# Substitutions in a minibinder against a phage integrase SAM-like domain

The target is a phage integrase SAM-like domain-containing protein from Chromohalobacter beijerinckii: MYDVSFLELVSRYAADKHLRPKSVSTYTAVVRLFRRYLGHEAYPSMVTRPMVIEWRTSIIRTPARPDGITEASWNNYVRHLKALYNFGIKHQLIACSHNPFLEVSVKQPKAPKKSLQPLQR

The starting design is a 94-residue minibinder: SPEDVSDEDIEALFELFINGRFARFFSFLEGFSPEQVLEAMLRLYDRLKERGETVDVEELQDAKILAFFQFSDIDDDEFDDLLDRFEDEIERRQ

Folding the sequences together gives this model.
Amino acid sequence: MYDVSFLELVSRYAADKHLRPKSVSTYTAVVRLFRRYLGHEAYPSMVTRPMVIEWRTSIIRTPARPDGITEASWNNYVRHLKALYNFGIKHQLIACSHNPFLEVSVKQPKAPKKSLQPLQR
Amino acid sequence: SPEDVSDEDIEALFELFINGRFARFFSFLEGFSPEQVLEAMLRLYDRLKERGETVDVEELQDAKILAFFQFSDIDDDEFDDLLDRFEDEIERRQ
Repeated sequence: MYDVSFLELVSRYAADKHLRPKSVSTYTAVVRLFRRYLGHEAYPSMVTRPMVIEWRTSIIRTPARPDGITEASWNNYVRHLKALYNFGIKHQLIACSHNPFLEVSVKQPKAPKKSLQPLQR
Repeated sequence: SPEDVSDEDIEALFELFINGRFARFFSFLEGFSPEQVLEAMLRLYDRLKERGETVDVEELQDAKILAFFQFSDIDDDEFDDLLDRFEDEIERRQ
């Protein structure tokens, strides 16, 4: 059994779920972002939970590195990738039985109401 | 209230975008409203086109989608509306 590529996985998922074009674009954007982190053509079954946790650590904001992405953004990446993996495993499109995106979401802080950065004009 | 994104912010976003610093690019947008993100993405489009460099429409479209993910209280209809407005405006500018 061969892994389909991440982009083929999106294509198969989109066809199965009858996704609207905007939804297809959204899954594709998340996949391309993840592939950028992987740095090469990785197949879905090559990804492990420790690799996902390492990705999270490298991009999510922390007090020591406040210029990372928000918890909400991370949880949205996870939601999309988890769905693709569940689908791929269920339909035997991925040569693994584990979903590396299980239980990697983070608690979202209660943010104050949005305020603009100091306005210049 | 004055909701325009400053020229200085657009320059900073442009530099982060063209250098592929996407985690920092999205972090820079953290304080923006959804409307300000839309404005910023449109002005980045104009900036890329103005310079005559290769416009990576695919990367910019991915970036706008991913930028909206920071909003935990945006529903699917609002998300779709923001994407539609971006696409309509880009078409008008073609």

The site combines a helical face (target Thr26, Ala29, Val30, Leu33, Asn76, Tyr77, His80) with basic residues (Arg20, Lys22, Arg32, Arg36) and loops around Asp67 and Lys113. Binder helix 4 lies against the face, helix 2 meets the Asp67 loop, and helix 5 reaches target Arg20 and Lys22.

All structures and outcomes here come from computational prediction, with nothing measured. Each variant is compared with the parent, meaning the best design up to that point.

## E30S

E30S is predicted to be beneficial. In binder helix 2, Glu30 forms a salt bridge with target Arg61 and rests against target Thr70, whereas serine keeps only a hydrogen bond to Arg61. A small polar group may fit more easily here, though the contacts alone don't explain the gain. This variant becomes the parent.

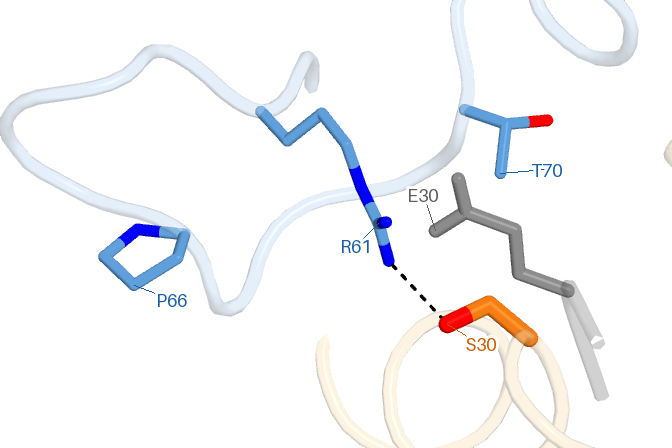
E30S near target Arg61, Pro66 and Thr70, with the old side chain gray, the new one orange and target residues blue. Dashes in these pictures mark polar contacts in a single prediction; some don't hold up in repeat predictions, and the text doesn't count them.

## G31Y and F69M

Together, G31Y and F69M are predicted to be neutral. Phe69, in binder helix 4, sits among target Thr26, Val30, Ser73, Asn76, Tyr77 and His80. Methionine retains only Thr26, Val30 and Asn76, while Tyr31 in helix 2 just grazes the target. The binder shifts, and its Gln70 loses a backbone hydrogen bond to target Ser73. The parent stays unchanged.

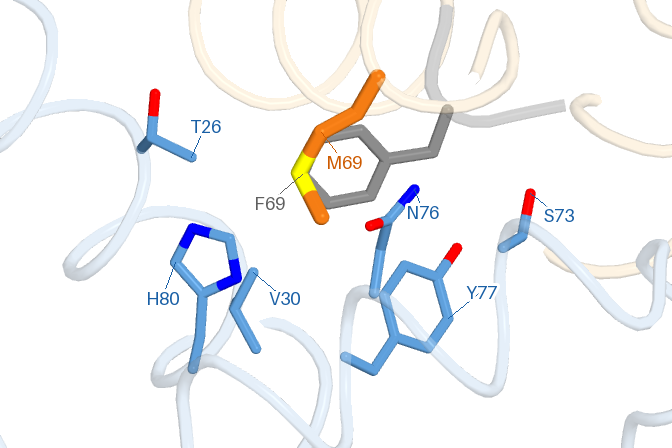
F69M among target Thr26, Val30, Asn76, Tyr77 and His80.

## D73E

The calculation disfavors D73E. Asp73, in a binder loop, lies against target Lys113, but glutamate gives that up and only brushes target Ala111. Since the charge is the same, the extra methylene probably misplaces the carboxylate. Asp73 stays.

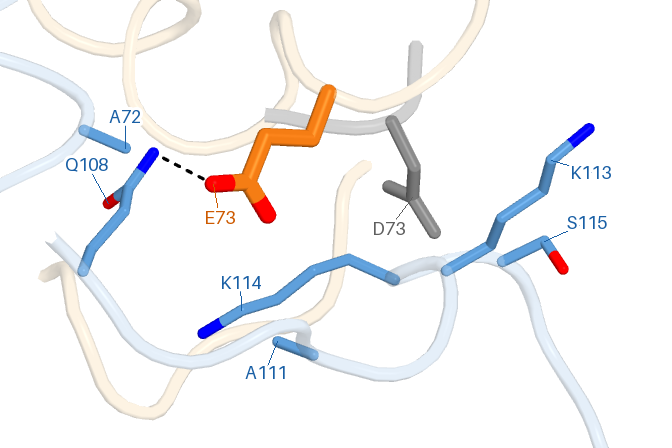
D73E beside target Ala111, Lys113 and Lys114.

## E3W and L66R

The variant with E3W and L66R is expected to be a much weaker binder, and it yields no reliable model of the complex. In the parent, binder Glu3 has no lasting target contact, while Leu66 in helix 4 nestles among target Ala29, Val30, Leu33 and Tyr77. Forcing a charge into that hydrophobic patch is the likelier cause, although neither substitution is tried alone. Both are dropped.

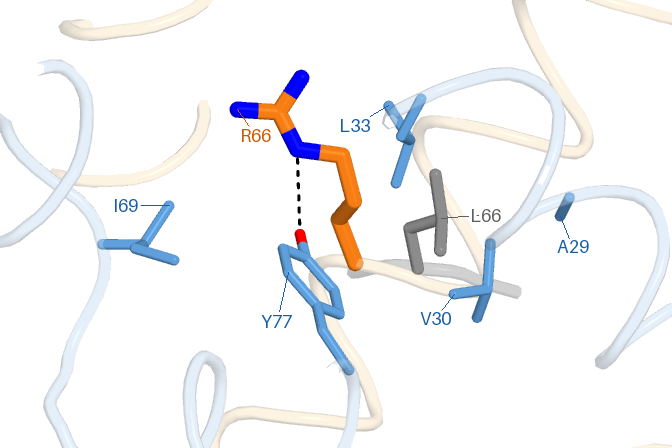
L66R with target Ala29, Val30, Leu33 and Tyr77.

## D62H

D62H is predicted to weaken binding greatly. Asp62, in binder helix 4, touches target Ala29 and forms a salt bridge with target Arg32. Histidine still reaches both, but offers the arginine a hydrogen bond in place of the ion pair. The binder moves, and its Glu58 stops lying against Arg32. This suggests that the position needs a compact, negatively charged side chain, and Asp62 is retained.

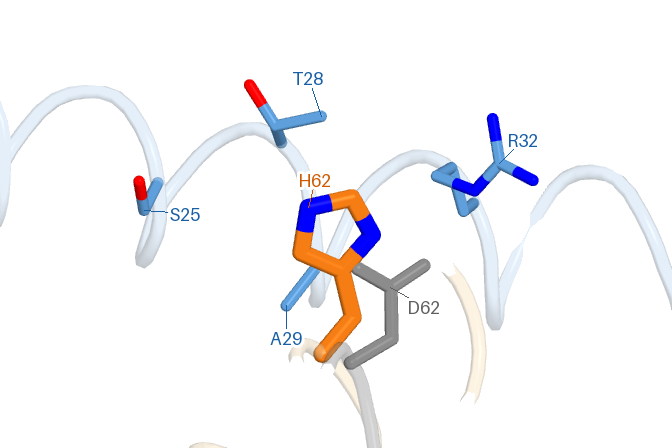
D62H next to target Ala29 and Arg32.

## F22V, S27G and G31Y

Combining F22V, S27G and G31Y, all in binder helix 2, is predicted to be deleterious. Val22 still meets target Arg36, as the phenylalanine does. Ser27 hydrogen-bonds to target Arg61 and the backbone of Pro66, Asp67 and Gly68, whereas glycine only skims that loop. Tyr31 adds a hydrogen bond to the target's Pro66 backbone, and the binder repositions. The blame can't be divided among these substitutions, and the variant is set aside.

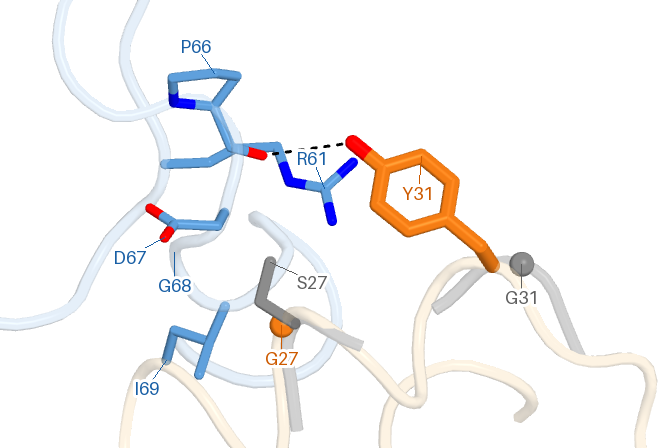
S27G and G31Y along target Arg61, Pro66, Asp67 and Gly68.

## D4P and F69M

D4P with F69M is favored by the calculation. Binder position 4 has no stable target contact with either residue. This time Met69 keeps all of the phenylalanine's partners except target Ser73, so the flexible side chain appears able to fill the same hollow. Binder Asp76 gains a salt bridge with target Arg20, while the hydrogen bonds from binder Ser30 and Gln70 disappear. F69M also appears in the earlier neutral pair, so it can't take the credit alone. Both substitutions are carried forward.

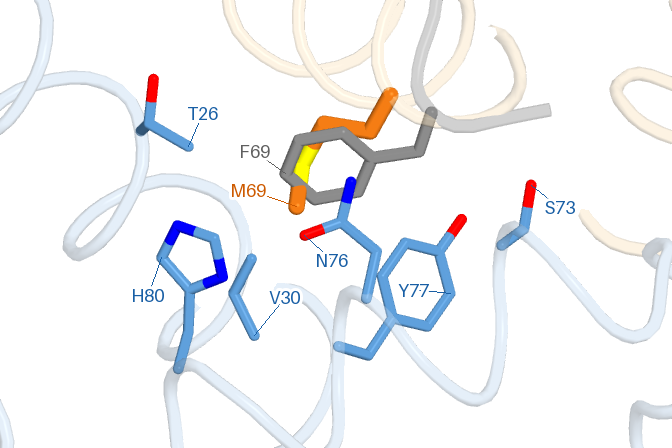
F69M with target Thr26, Val30, Ser73, Asn76, Tyr77 and His80.

## F26I, S27G and L42V

F26I, S27G and L42V together are predicted to strengthen binding. In binder helix 2, Phe26 touches target Ile69, and isoleucine reaches target Leu33 as well. Gly27 gives up the serine's hydrogen bond to the target's Gly68 backbone, and position 42 in helix 3 remains out of contact.

The binder settles differently, with its Phe22 gaining target Leu33, its Arg24 gaining target Arg65, and its Leu66 backbone hydrogen-bonding to target Tyr77. Smaller side chains may let helix 2 seat better, but S27G also occurs in a disfavored variant, so the gain belongs to the combination. This is the new parent.

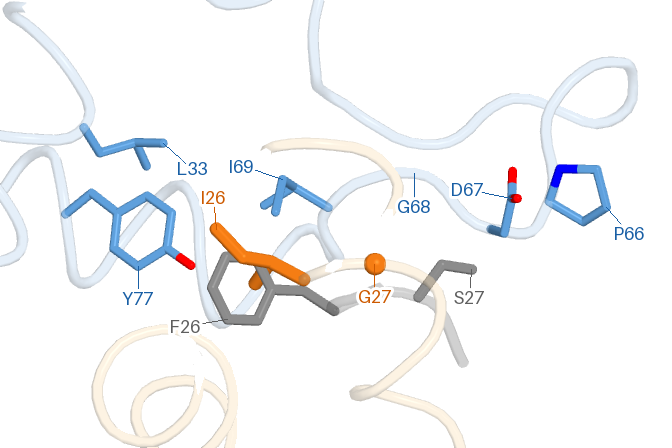
F26I and S27G near target Leu33, Asp67, Gly68 and Ile69.

## F32W and D80E

A much weaker binder is expected from F32W plus D80E. Binder loop residue 32 makes only glancing contact with the target's tail either way. In helix 5, Glu80 preserves the aspartate's salt bridge to target Arg20 and its contact with target Lys22, and binder Asp77 also pairs with Arg20. Elsewhere, binder Pro34, Gln70 and Phe71 lose contact with target Lys114, Ser73 and Pro112, respectively. The local contacts don't account for so large a drop, and the parent stands.

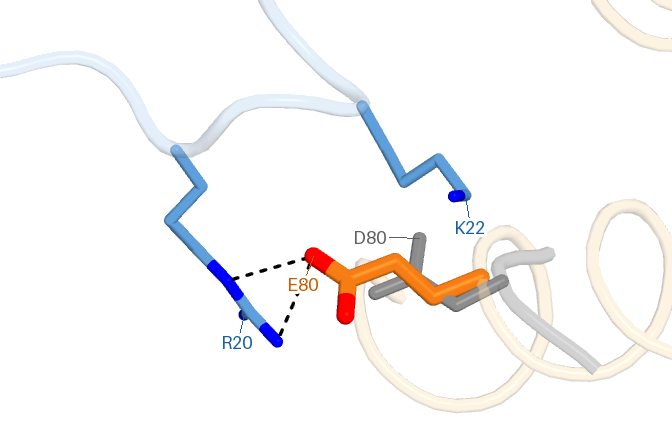
D80E beside target Arg20 and Lys22.

## P2V and F28A

P2V with F28A is strongly disfavored by the calculation. Binder position 2 has no consistent target contact, and Ala28 in helix 2 keeps the phenylalanine's backbone hydrogen bond to target Asp67. Yet the binder shifts, separating its Pro34 from target Lys114 and its Gln70 from target Ser73. The ring might support the binder's own fold, but the contacts at these positions leave the result unexplained. Neither substitution is kept.

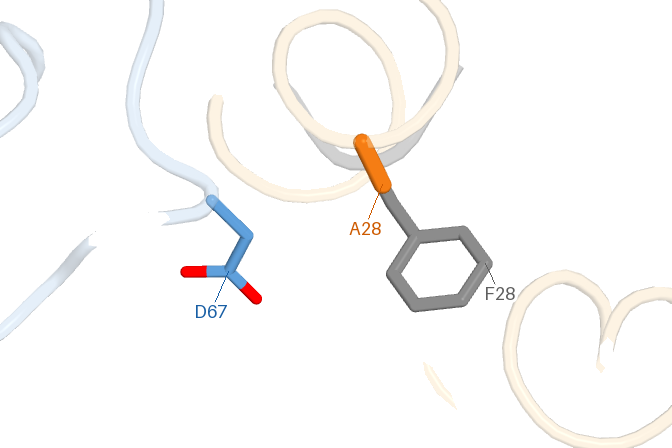
F28A next to target Asp67.

## R24Y, I65V and M69L

The set R24Y, I65V and M69L is predicted to be highly deleterious. In binder helix 2, Tyr24 trades a salt bridge with target Asp67 for hydrogen bonds to target Arg65 and the Ser58 backbone. In helix 4, Val65 keeps target Ala29 but loses Ser25 and Thr26, while Leu69 loses target Val30, His80 and the backbone hydrogen bond to Asn76. Poorer filling of the helical face and the missing ion pair could both contribute. The variant is discarded.

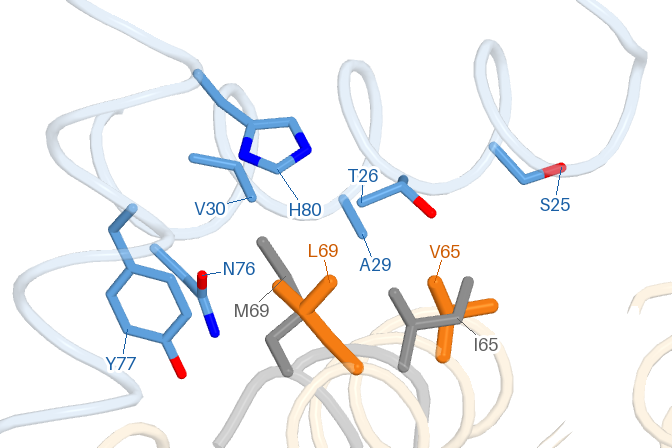
I65V and M69L against target Ser25, Thr26, Ala29, Val30 and His80.

## Q70Y and D80E

Predicted binding weakens sharply with Q70Y and D80E. Tyr70, in binder helix 4, lies against target Thr70 and Ser73 but lacks the backbone hydrogen bond that Gln70 makes to Ser73. Glu80 now loses the target Arg20 salt bridge and hydrogen-bonds to the target's Lys22 backbone. The binder moves, and its Ile65 parts from target Thr26. Both variants containing D80E fare badly, which makes it suspect without isolating it. The parent is kept.

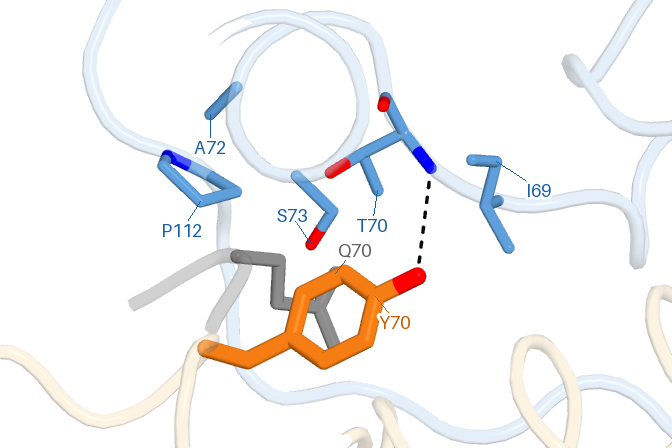
Q70Y near target Thr70, Ser73 and Pro112.

## F71S

F71S alone is predicted to weaken binding severely. The binder's loop residue Phe71 lies along target Pro112, Lys113 and Lys114, where an aromatic ring can cover the proline and the aliphatic stems of the lysines. Serine holds none of these contacts, and binder Pro34 and Asp73 lose their contacts with Lys114 and Lys113 too. The ring seems to organize this part of the interface, and it stays.

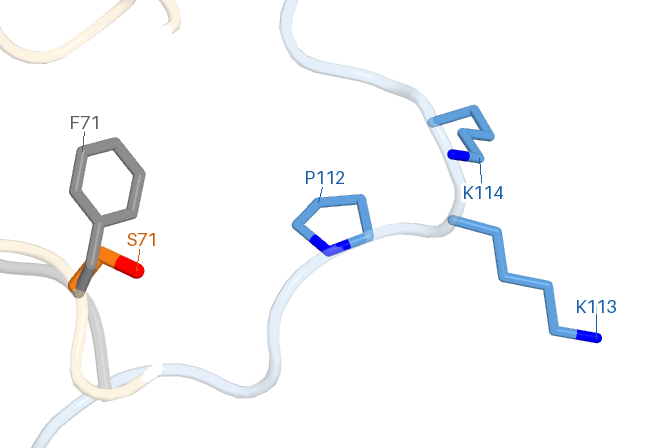
F71S beside target Pro112, Lys113 and Lys114.

## G31Y and S72P

The calculation disfavors G31Y with S72P. Binder Gly31 and Ser72 form backbone hydrogen bonds with target Leu119 and Pro112, respectively, and both bonds vanish. Proline has no amide hydrogen and restricts the loop, which may explain its lost contact. Tyr31 instead touches target Arg61 and Leu119 and hydrogen-bonds to the Pro66 backbone. As the binder shifts, helix 2 gains hydrogen bonds to target Arg61, but helix 4 loses those to target Asn76 and Tyr77. The pair is not adopted.

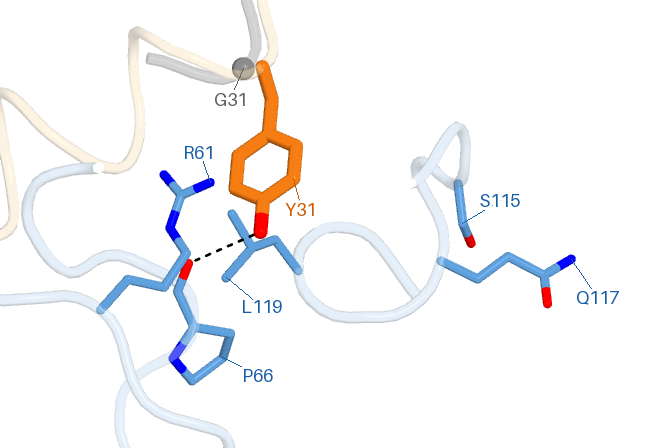
G31Y among target Arg61, Pro66 and Leu119.

## D9T and G27R

With D9T and G27R, the design is expected to be a far weaker binder. Position 9, in binder helix 1, makes no lasting target contact. Arg27 presses against target Gly68 and Ile69, which glycine only skims. The binder is displaced, and its Ala23, Arg24 and Ile26 lose contact with target Ile59, Arg65 and Ile69, respectively. The long side chain plausibly wedges helix 2 away. The parent remains.

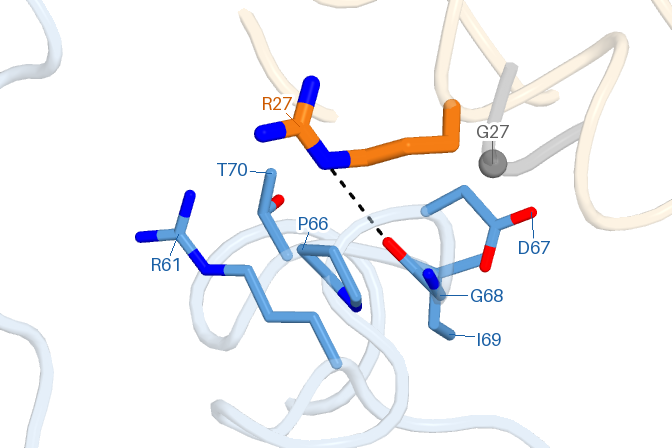
G27R against target Asp67, Gly68 and Ile69.

## F28H, L66W and D73R

F28H, L66W and D73R in combination are predicted to be strongly deleterious. Binder His28 loses the backbone hydrogen bond to target Asp67. Trp66 still touches target Ala29 and Leu33 but no longer fits against Val30 and Tyr77, and the binder shifts. Arg73 abandons the aspartate's contacts with target Lys113 and Lys114, as charge repulsion would suggest. Any of these could matter, and none is carried forward.

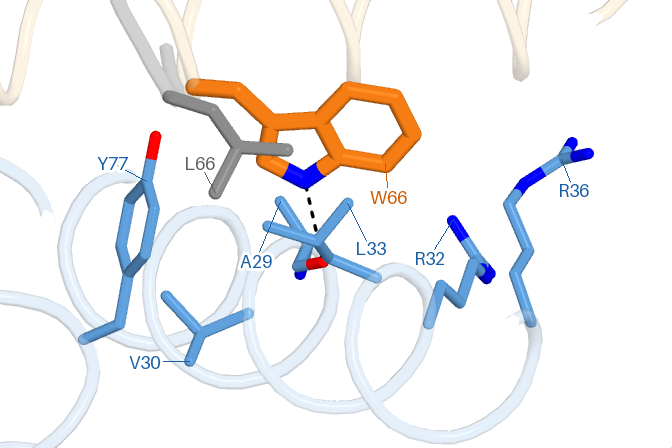
L66W with target Ala29, Val30, Leu33 and Tyr77.

## The resulting design

The best design overall carries D4P, F26I, S27G, E30S, L42V and F69M: SPEPVSDEDIEALFELFINGRFARFIGFLSGFSPEQVLEAMVRLYDRLKERGETVDVEELQDAKILAFMQFSDIDDDEFDDLLDRFEDEIERRQ

It is expected to be a much stronger binder than the starting design, and its interface is modelled with confidence.

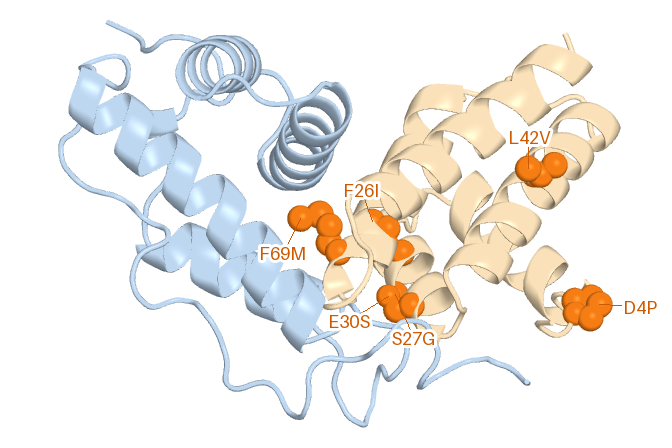
The final complex, with the target pale blue, the binder pale orange and side chains that differ from the start as orange spheres.

## What this target wants from a binder

On the helical face, the predictions favor well-fitted hydrophobic side chains: binder Ile65, Leu66, and methionine or phenylalanine at 69. Variants with charge or extra bulk at 66, or with Val65 and Leu69, fare poorly, though always in combinations.

Around that core, they favor acidic residues facing the target's basic ones. Binder Glu58 and Asp62 pair with target Arg32, Glu59 with Arg36, Asp76 and Asp80 with Arg20, Asp84 with Lys22, and Glu78 with Lys114. Single substitutions give the clearest evidence, supporting Asp62 over histidine, and the short Asp73 and aromatic Phe71 against the target's Pro112 to Lys114 stretch.

Along helix 2, the calculations prefer serine to glutamate at 30, and favor Ile26 and Gly27 as part of a group, with Arg24 paired to target Asp67. They suggest avoiding bulk at 27, replacement of Phe28, and changes that cost the backbone hydrogen bonds at binder positions 31 and 69 to 73.